Reading an antibody interface on the molybdopterin synthase sulfur carrier subunit

The target chain is MRVRLRFFAALRERMGARAERSVEPGTTVGALWRALVAERPELAATRVRFAVNETYVEPSHRLADGDEVAFFPPVSGGA
The starting antibody Fv, VH then VL, is VH: QVQLVESGGGLVQPGGSLRLSCAASGLTSGITVDNWVRQAPGKGLEWVSVIFRNGTTFYADSVKGRFTISRHNSKNTLYLEMNSLRPEDTAVYYCARVLVLQGGVDVVWGQGTTVTVSS VL: DIQLTQSPSSLSASVGDRVTITCQASQDISGLLNWYQQKPGKAPKLLIYDAVLLQTGVPSRFSASGSGTDFTFTISSLQPEDIATYYCQHYDDGSGGTDTFGGGTKVEIK

This is the structural model for those sequences.
């Protein structure tokens, strides 16, 4: 299945604003992030938060075909 | 069935050197990220170093400049070259391979090799 | 640098008891936290990844929750084979110089 990737702030500078990626069914956002870091280790210096289709999600969230996944730094002030 | 076996541990004097090896066997599909993790006697786990598929490496501050992680891809072997050893480097050293799976993650550990740094 | 603080450092409980361990991160790590079990004399074993996801083959009595800075690991009914030290780990696989493991929690049977 295919997902669209969006990168914000420092992540945008390193990855570009947009990308597309093929993933296996059942892939979680956290697994996707781990794969991106394994390919581009410079990403590991940046803490990350996730959104799918403009809704904040946890790394355990499972992706669906056509999802838009956004990666951005954590919001100041916590949770 | 990935299996990891560490070797090269032993007794060494302060200021000495050792090279640890971690031989991997079994079929690995996908991307791997290889780590050394150590555990001093009676203490907790301490991350030491990581090497990524593209050869990028990172080190804990406690070992920077003294330890070098490397990998021989054709031999499927991970190395840790340890120089200027100190008594506080005394530990069991584990290699750990993160298997980056599109549907999940797994971490495979070796059984460890013991390094003792003592006069 | 991210620091992980586990509580308690040790505990003793009876078979069948509910056991709870906490891990607090010095900064928001967005649920990017693993839990490991290490039995005496053995290498660590991954039990839980991404704060909540149970690894294949791990008994359902193990569970975990949390996000941000506060994480909890639970054994719903302690068994004799659960004698081990448990570690939380933030997997920041490239930040360099950071302590990626909590201090551990030793679990013993009364």
């Amino acid at each position: 299945m295919r997902v669209r990737l969006r990168f914000f702030a420092a992540l945008r500078e390193r990855m570009g604003a947009r990308a597309e990626r093929s993933v296996e069914p059942g892939t979680t956002v956290g697994a996707l992030w781990r794969a991106l870091v394994a390919e581009r280790p410079e990403l590991a210096a940046t803490r990350v938060r996730f959104a799918v289709n403009e809704t904040y999600v946890e790394p355990s969230h499972r992706l669906a075909d056509g999802d838009e996944v956004a990666f951005f730094p954590p919001v100041s002030g916590g949770a | 069935q990935v299996q990891l076996v560490e070797s090269g541990g032993g007794l060494v004097q302060p200021g000495g050197s050792l090279r640890l090896s971690c031989a991997a066997s079994g079929l690995t599909s996908g991307i791997t990220v290889d780590n050394w993790v150590r555990q001093a006697p009676g203490k907790g786990l301490e991350w030491v170093s990581v090497i990524f598929r593209n050869g990028t490496t990172f080190y804990a501050d406690s070992v920077k400049g003294r330890f070098t992680i490397s990998r021989h891809n054709s031999k499927n072997t991970l190395y840790l070259e340890m120089n200027s050893l100190r008594p506080e480097d005394t530990a069991v050293y584990y290699c750990a391979r993160v298997l980056v799976l599109q549907g999940g993650v797994d971490v495979v550990w070796g059984q460890g090799t013991t390094v003792t740094v003592s006069s | 640098d991210i620091q992980l603080t586990q509580s308690p450092s040790s505990l003793s409980a009876s078979v069948g008891d509910r056991v709870t361990i906490t891990c607090q991160a010095s900064q928001d790590i967005s649920g990017l936290l693993n839990w490991y079990q290490q039995k005496p004399g053995k290498a660590p074993k991954l039990l839980i990844y991404d704060a909540v996801l149970l690894q294949t083959g791990v008994p359902s009595r193990f569970s975990a929750s949390g996000s941000g800075t506060d994480f909890t690991f639970t054994i719903s009914s302690l068994q004799p084979e659960d004698i081990a030290t448990y570690y939380c780990q933030h997997y920041d696989d490239g930040s360099g110089g950071t302590d990626t493991f909590g201090g551990g929690t030793k679990v013993e049977i009364k």

The target is the bacterial molybdopterin synthase sulfur carrier subunit, a small protein that carries sulfur for molybdenum cofactor synthesis. Every structure and every binding outcome below is computed, not measured. Antibody residues are numbered sequentially along each chain, and "the parent" means the best design so far, against which each step is compared.

The site centers on target helix residues 30 to 45, where apolar V37, A38 and P41 lie near charged R34 and E39. Around them are the loop from E24 to T28, the stretch from R47 to F50, and the loop from E58 to S60. In the starting model, VH F52 packs against V37, A38 and P41, while VH N54 and T56 also meet P41. VH Q102 bonds with E24 and T27, and VH V100 and V105 rest against R34. On the other chain, VL D50 forms a salt bridge with R34 and VL D28 forms one with R49. VL Q27 and S30 hydrogen-bond at R47 and V48, VL S67 bonds to E58, VL Y91 bonds to R34, and VL L32 and L53 cover P59 and S60.

Step 1. Problem: Does VH F52W/VL Y91N sacrifice binding strength?
Solution: Yes, predicted strength is sacrificed, and the parent stays. In the parent, F52 in CDR-H2 packs on target V37, A38 and P41, while Y91 in CDR-L3 packs on and hydrogen-bonds to R34. The variant has no reliable modeled pose, so its new contacts are unknown. Tryptophan is larger than phenylalanine and may fit poorly here, but the two mutations are not separated.

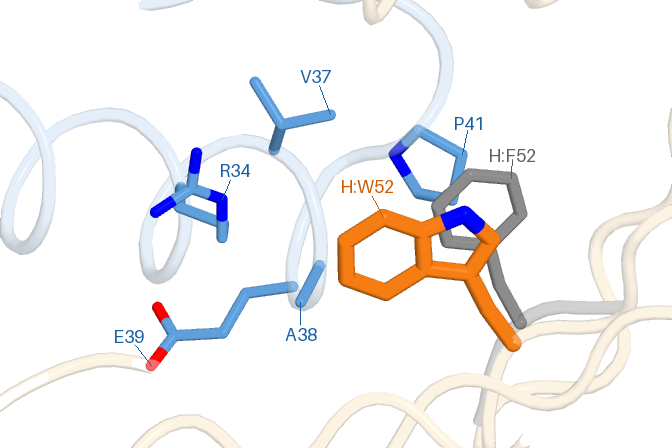
VH F52W with target R34, V37, A38, E39 and P41; the old side chain is gray, the new one orange and the target blue. Only one of the repeated predictions is pictured each time, with dashes for its possible hydrogen bonds; the text counts only contacts that most of the models share.

Step 2. Problem: What's the binding outcome of VH R53K/VL D92L?
Solution: A large predicted improvement, so this variant becomes the parent. VH residue 53, in CDR-H2, has no steady target contact as arginine or as lysine. In CDR-L3, D92 only grazes target A44, whereas L92 packs on V37. A plausible reason is that leucine, being apolar, suits V37 better than a charged aspartate does.

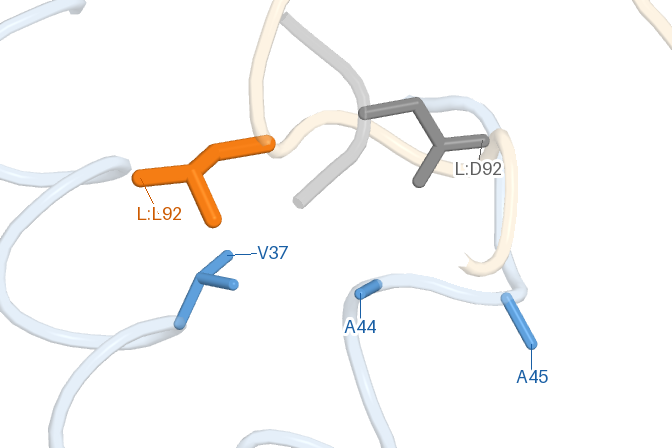
VL D92L with target V37, A44 and A45.

Step 3. Problem: Would VH I31L/VH L101R/VL G31R likely compromise the hold of the binder on the target?
Solution: Yes, it is predicted to compromise it badly, and the parent stays. Before the change, I31 in CDR-H1 packs on target A35 and A38, L101 in CDR-H3 lies lightly against A31, and G31 in CDR-L1 brushes E58 and P59. No trustworthy pose exists for the variant, so the contacts cannot explain the drop. One possibility is that R101 puts a charge beside apolar A31.

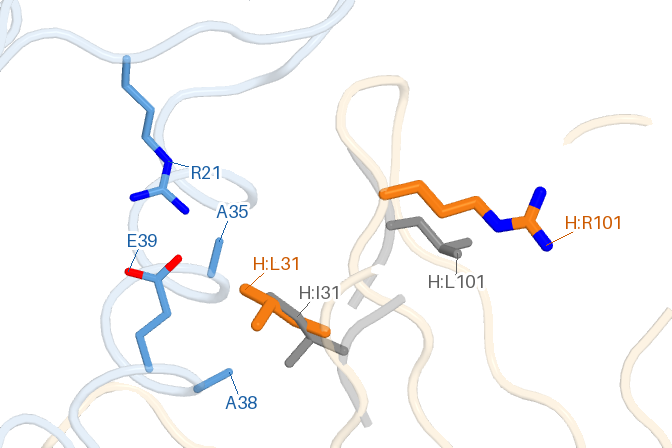
VH I31L and VH L101R with target R21, A35, A38 and E39.

Step 4. Problem: If the VL V52L/VL L92F/VL D93N/VL G94R variant were made, would it lose grip on the target?
Solution: Yes, its grip is predicted to loosen, and the parent stays. Some contacts grow: L52 in CDR-L2 now packs on target S60, and F92 in CDR-L3 reaches W33, V37 and A44. N93 still only grazes A44, as D93 did. But R94 sits close to R47, and their like charges probably repel. VH V100 also loses A35, VL I2 loses R47, and the backbone of VL D28 loses its hydrogen bond to R47.

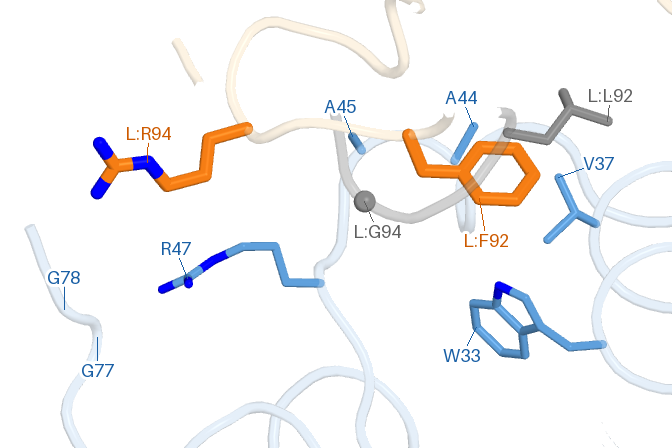
VL L92F and VL G94R with target W33, V37, A44, A45, R47, G77 and G78.

Step 5. Problem: Does VH Q102N/VH G103Y/VL S30W/VL G96F sacrifice binding strength?
Solution: Yes, a great deal of predicted strength is sacrificed, and the parent stays. In CDR-H3, Q102's side chain hydrogen-bonds to the backbone of target E24; N102 still packs there and its backbone bonds to T27, but the E24 bond is gone. Y103 makes only light contacts. In CDR-L1, W30 packs on R47, V48 and R49, yet neighboring D28 loses its salt bridge with R49, a likely cost. F96 finds no steady contact. Elsewhere, VH F52 and F58 gain A44 and VL L92 gains A45, while VH I31 loses A35 and VL Q27 loses its packing on R47.

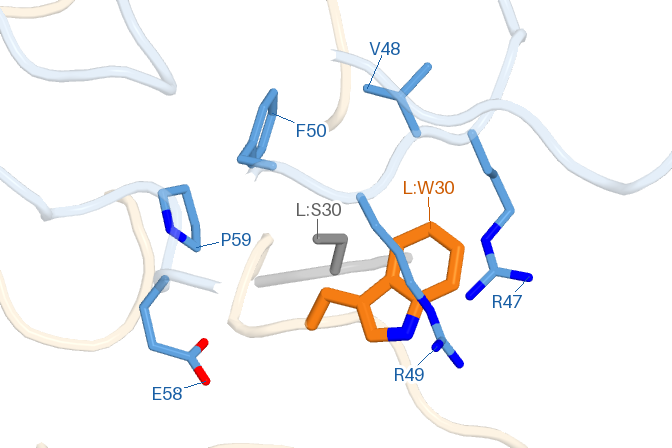
VL S30W with target R47, V48, R49, F50, E58 and P59.

Step 6. Problem: What's the binding outcome of VH V100Y/VH Q102K?
Solution: A large predicted reduction, and the parent stays. Both residues are in CDR-H3. Y100 keeps target R34 but trades A35 for A38. K102 merely skims E24 and P25, without Q102's hydrogen bonds to E24 and T27; losing these polar contacts probably hurts. VH V105 gains A31 and VL N34 gains a hydrogen bond to R34, while VL I2 and Q27 let go of R47.

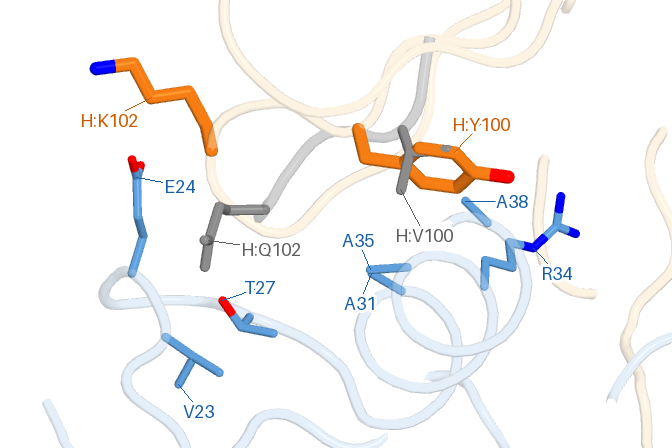
VH V100Y and VH Q102K with target V23, E24, T27, A31, R34, A35 and A38.

Step 7. Problem: Would VH V100F/VH Q102L likely compromise the hold of the binder on the target?
Solution: Yes, it is predicted to compromise it severely, and the parent stays. F100 packs on target R34, A35 and A38, more than V100 reaches. L102, however, only brushes E24 and P25, and its apolar side chain cannot replace glutamine's hydrogen bond, the likelier cost. VH G103 gains a backbone bond with T28 and VH V105 gains A31, but VH I31 loses A35, and VL I2 and Q27 lose their packing on R47.

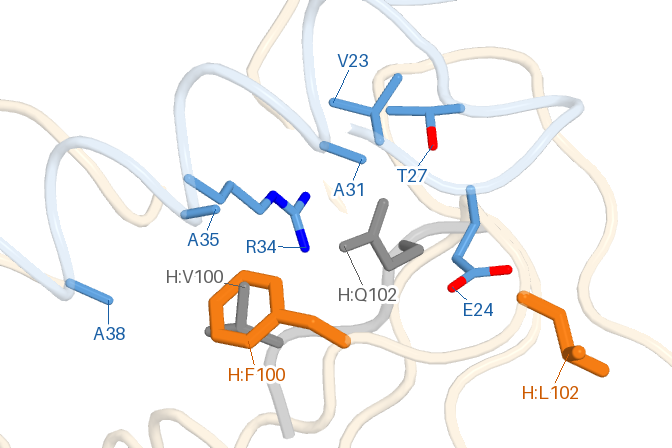
VH V100F and VH Q102L with target V23, E24, T27, A31, R34, A35 and A38.

Step 8. Problem: If the VH T56S/VH G104A/VL D50Y/VL L92R variant were made, would it lose grip on the target?
Solution: Yes, its grip is predicted to loosen greatly, and the parent stays. In the parent, T56 in CDR-H2 packs on target P41, G104 in CDR-H3 sits lightly by A31 and R34, and L92 in CDR-L3 packs on V37. D50 in CDR-L2 forms a salt bridge with R34, which an uncharged tyrosine cannot do; that may contribute. The variant's pose is too uncertain to show more.

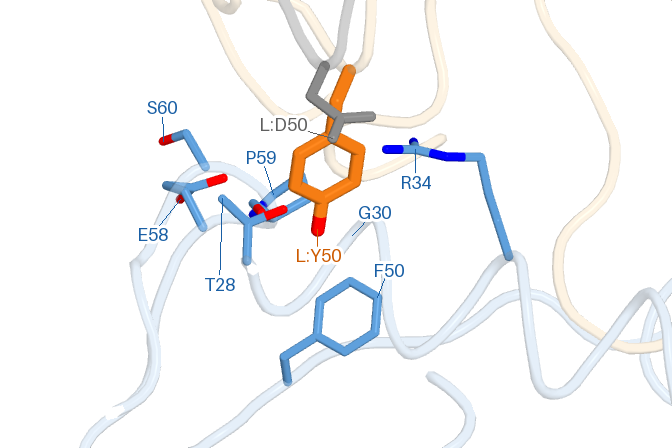
VL D50Y with target T28, G30, R34, F50, E58, P59 and S60.

Step 9. Problem: Does VH F58Y/VH V105M/VL G94A sacrifice binding strength?
Solution: No, predicted strength improves, and this variant becomes the parent. F58 in CDR-H2 hardly meets target P41, whereas the side chain of Y58 hydrogen-bonds to P41's backbone. Tyrosine's polar hydroxyl, absent from phenylalanine, is a likely help. M105 in CDR-H3 keeps V105's packing on R34. In CDR-L3, A94 forms a backbone hydrogen bond with A44, and D93 now packs on R47. VH I31 loses A35.

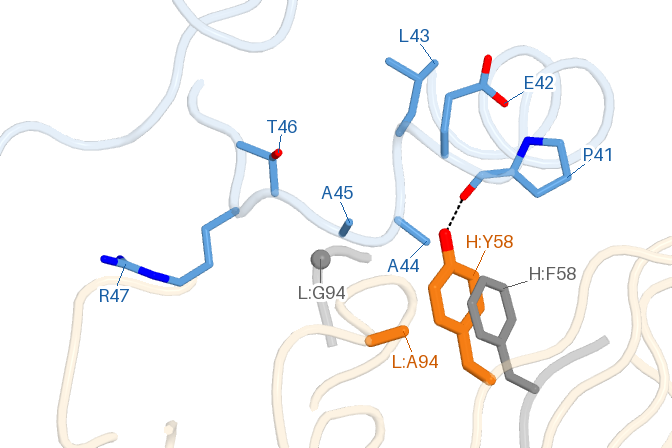
VH F58Y and VL G94A with target P41, E42, L43, A44, A45, T46 and R47.

Step 10. Problem: What's the binding outcome of VH T56V/VL G31L?
Solution: A large predicted reduction, and the parent stays. T56 in CDR-H2 packs on target P41 beforehand, and G31 in CDR-L1 lies lightly against E58 and P59. The variant's pose cannot be trusted, so the contacts do not say which mutation matters or why.

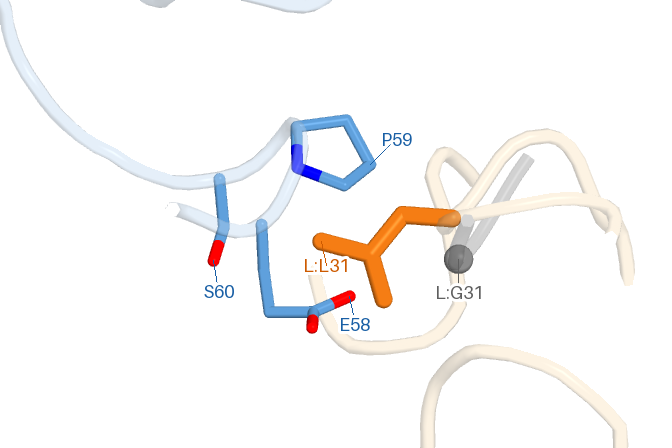
VL G31L with target E58, P59 and S60.

Step 11. Problem: Would VH F52Y/VH G103K/VL Y91N/VL D93G likely compromise the hold of the binder on the target?
Solution: Unlikely; the hold is predicted to tighten, and this variant becomes the parent. In CDR-H2, Y52 packs on target V37, A38 and P41, where F52 had met only V37 and P41. In CDR-H3, K103 newly packs on G26, and Q102's backbone gains a hydrogen bond to T27. CDR-L3 gives ground: N91 drops Y91's bond and packing at R34, and G93 drops D93's packing on R47. VH I31 loses A38, and VH V100 and VL L92 lose R34. Tyrosine's aromatic ring and hydroxyl may suit the mixed surface at 52, but the gain belongs to the set.

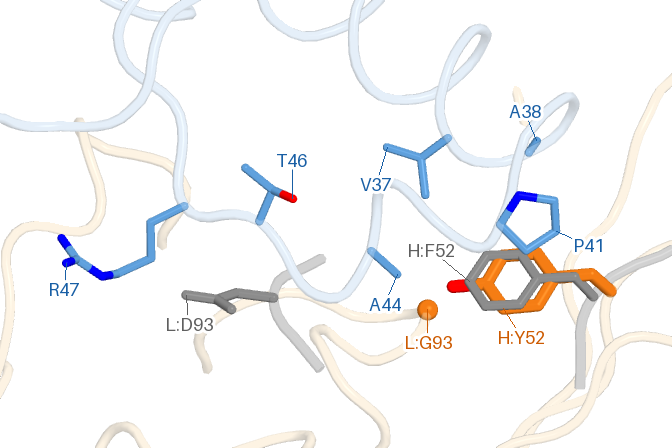
VH F52Y and VL D93G with target V37, A38, P41, A44, T46 and R47.

Step 12. Problem: If the VH G104V/VL Y49N/VL L53F variant were made, would it lose grip on the target?
Solution: Yes, its grip is predicted to loosen, and the parent stays. F53 in CDR-L2 widens its packing from target S60 to T28, S60 and R62. V104 in CDR-H3 has no steady contact, and framework N49 only grazes R34, as Y49 did. VH V100 regains R34, but VL S30 loses its hydrogen bond to V48's backbone and its packing on R49. That lost polar contact may outweigh the larger aromatic surface.

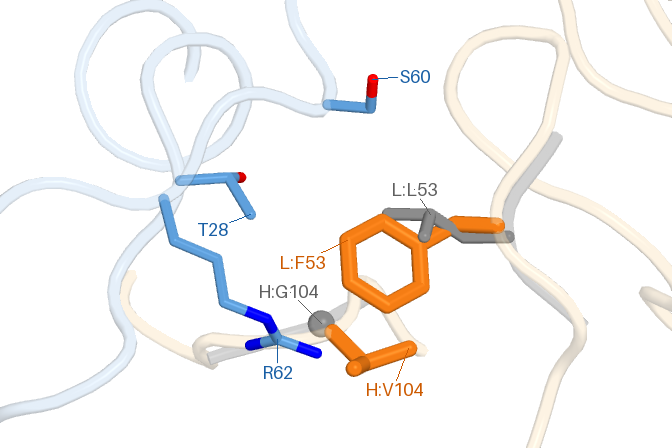
VL L53F and VH G104V with target T28, S60 and R62.

Step 13. Problem: Does VH Y58F/VL G31F/VL G93I/VL G96V sacrifice binding strength?
Solution: Yes, much predicted strength is sacrificed, and the parent stays. F58 still packs on target P41 but, without tyrosine's hydroxyl, loses the hydrogen bond, a probable cost. The light chain gains apolar contacts: F31 on E58 and P59, I93 on R34 and V37, and V96 on A45. VH V100 also gains R34. Against this, VH Q102's backbone loses T27, VL Q27 loses its packing on R47, and VL L32 loses F50.

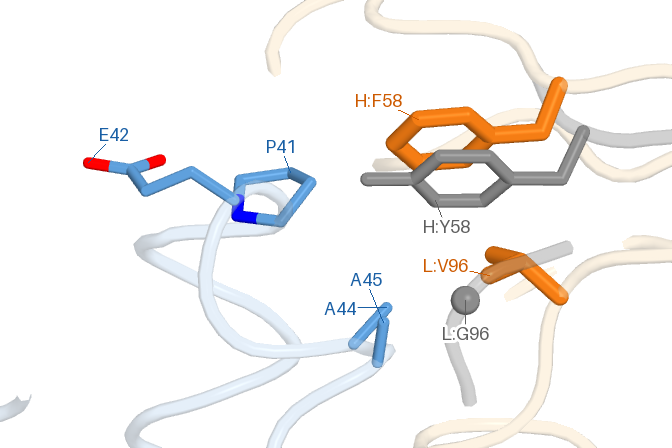
VH Y58F and VL G96V with target P41, E42, A44 and A45.

Step 14. Problem: What's the binding outcome of VH Y52W/VL G31W/VL D50Y?
Solution: A large predicted reduction, and the parent stays. The parent has Y52 on target V37, A38 and P41, G31 lightly against E58 and P59, and D50 in its salt bridge with R34. No dependable pose shows what replaces them. Losing the negative charge opposite R34 is one plausible cost, though the three mutations cannot be told apart.

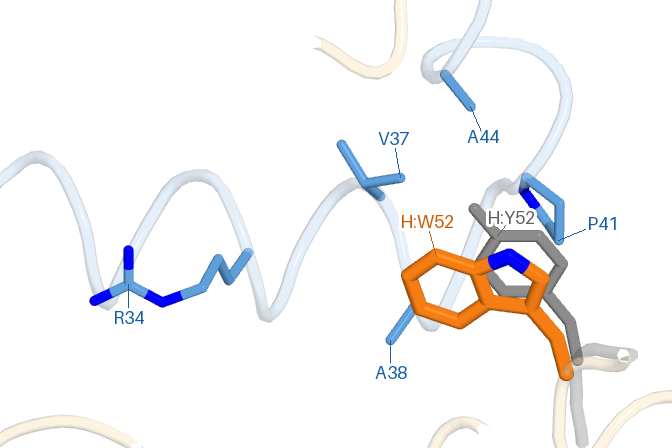
VH Y52W with target R34, V37, A38, P41 and A44.

Step 15. Problem: Would VH Y58N/VL L32A likely compromise the hold of the binder on the target?
Solution: Yes, it is predicted to compromise it heavily, and the parent stays. N58 has no steady contact, so both the packing and the hydrogen bond at target P41 vanish. In CDR-L1, L32 packs on F50 and P59, while the smaller A32 only touches P59 lightly. Reduced apolar cover is a likely factor. VH Y52 also loses A38 and VL S30 its bond to V48, although VH V100 gains R34.

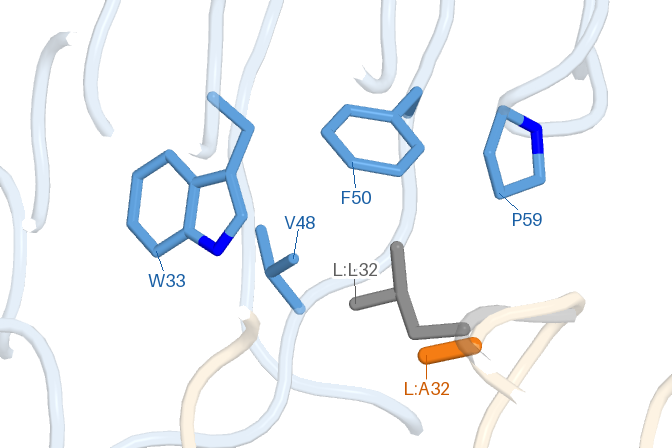
VL L32A with target W33, V48, F50 and P59.

Step 16. Problem: If the VH Y52F/VH M105V variant were made, would it lose grip on the target?
Solution: Yes, its grip is predicted to loosen greatly, and the parent stays. Yet F52 still packs on target V37, A38 and P41, and V105 still packs on R34. The visible losses lie elsewhere: VH K103 leaves G26 and VL L32 leaves F50. Phenylalanine lacks tyrosine's hydroxyl and valine is smaller than methionine, but the contacts do not fully explain so large a drop.

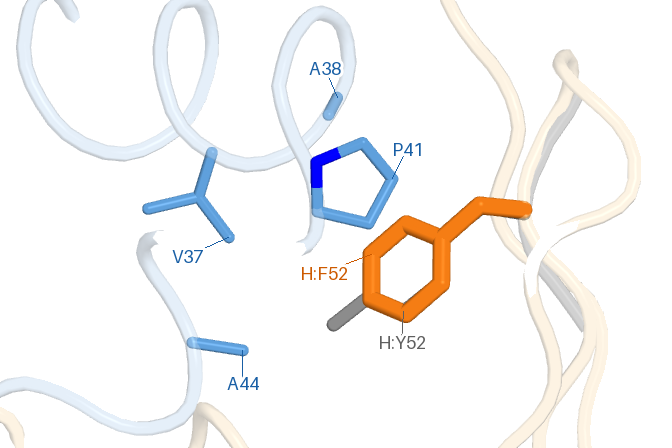
VH Y52F with target V37, A38, P41 and A44.

The best design overall is the variant from step 11, predicted to bind far better than the start. It carries VH F52Y/VH R53K/VH F58Y/VH G103K/VH V105M and VL Y91N/VL D92L/VL D93G/VL G94A. Its VH and VL are VH: QVQLVESGGGLVQPGGSLRLSCAASGLTSGITVDNWVRQAPGKGLEWVSVIYKNGTTYYADSVKGRFTISRHNSKNTLYLEMNSLRPEDTAVYYCARVLVLQKGMDVVWGQGTTVTVSS VL: DIQLTQSPSSLSASVGDRVTITCQASQDISGLLNWYQQKPGKAPKLLIYDAVLLQTGVPSRFSASGSGTDFTFTISSLQPEDIATYYCQHNLGASGGTDTFGGGTKVEIK

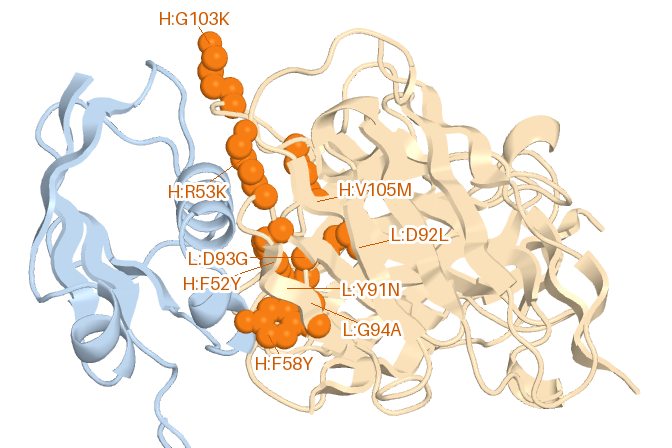
The whole final complex, with the target pale blue, the binder pale orange and the side chains that differ from the start as orange spheres.

What does this target want from a binder? The predictions favor an aromatic, partly polar CDR-H2 over V37, A38 and P41. Tyrosine serves at VH 52 and 58, and every later replacement there falls, always alongside other mutations. VH T56 adds packing on P41, and both its replacements fall in company too. In CDR-H3, glutamine at VH 102 looks valuable: asparagine, lysine and leucine all lose its side-chain bond to E24's backbone.

On the light chain, the predictions favor keeping aspartate at VL 50 opposite R34 and at VL 28 opposite R49, with polar Q27 and S30 along R47 to R49. Leucine at VL 32 covers F50 and P59. At VL 92, leucine arrives with a large gain, while phenylalanine and arginine arrive with losses.

The predictions advise against arginine at VL 94, near R47, and against bulk at VL 31, where arginine, leucine, phenylalanine and tryptophan all sit in weaker variants. Wider packing alone is no safe guide, since several variants gain apolar contacts and still fall. Because every step combines mutations, these remain leads to test one at a time.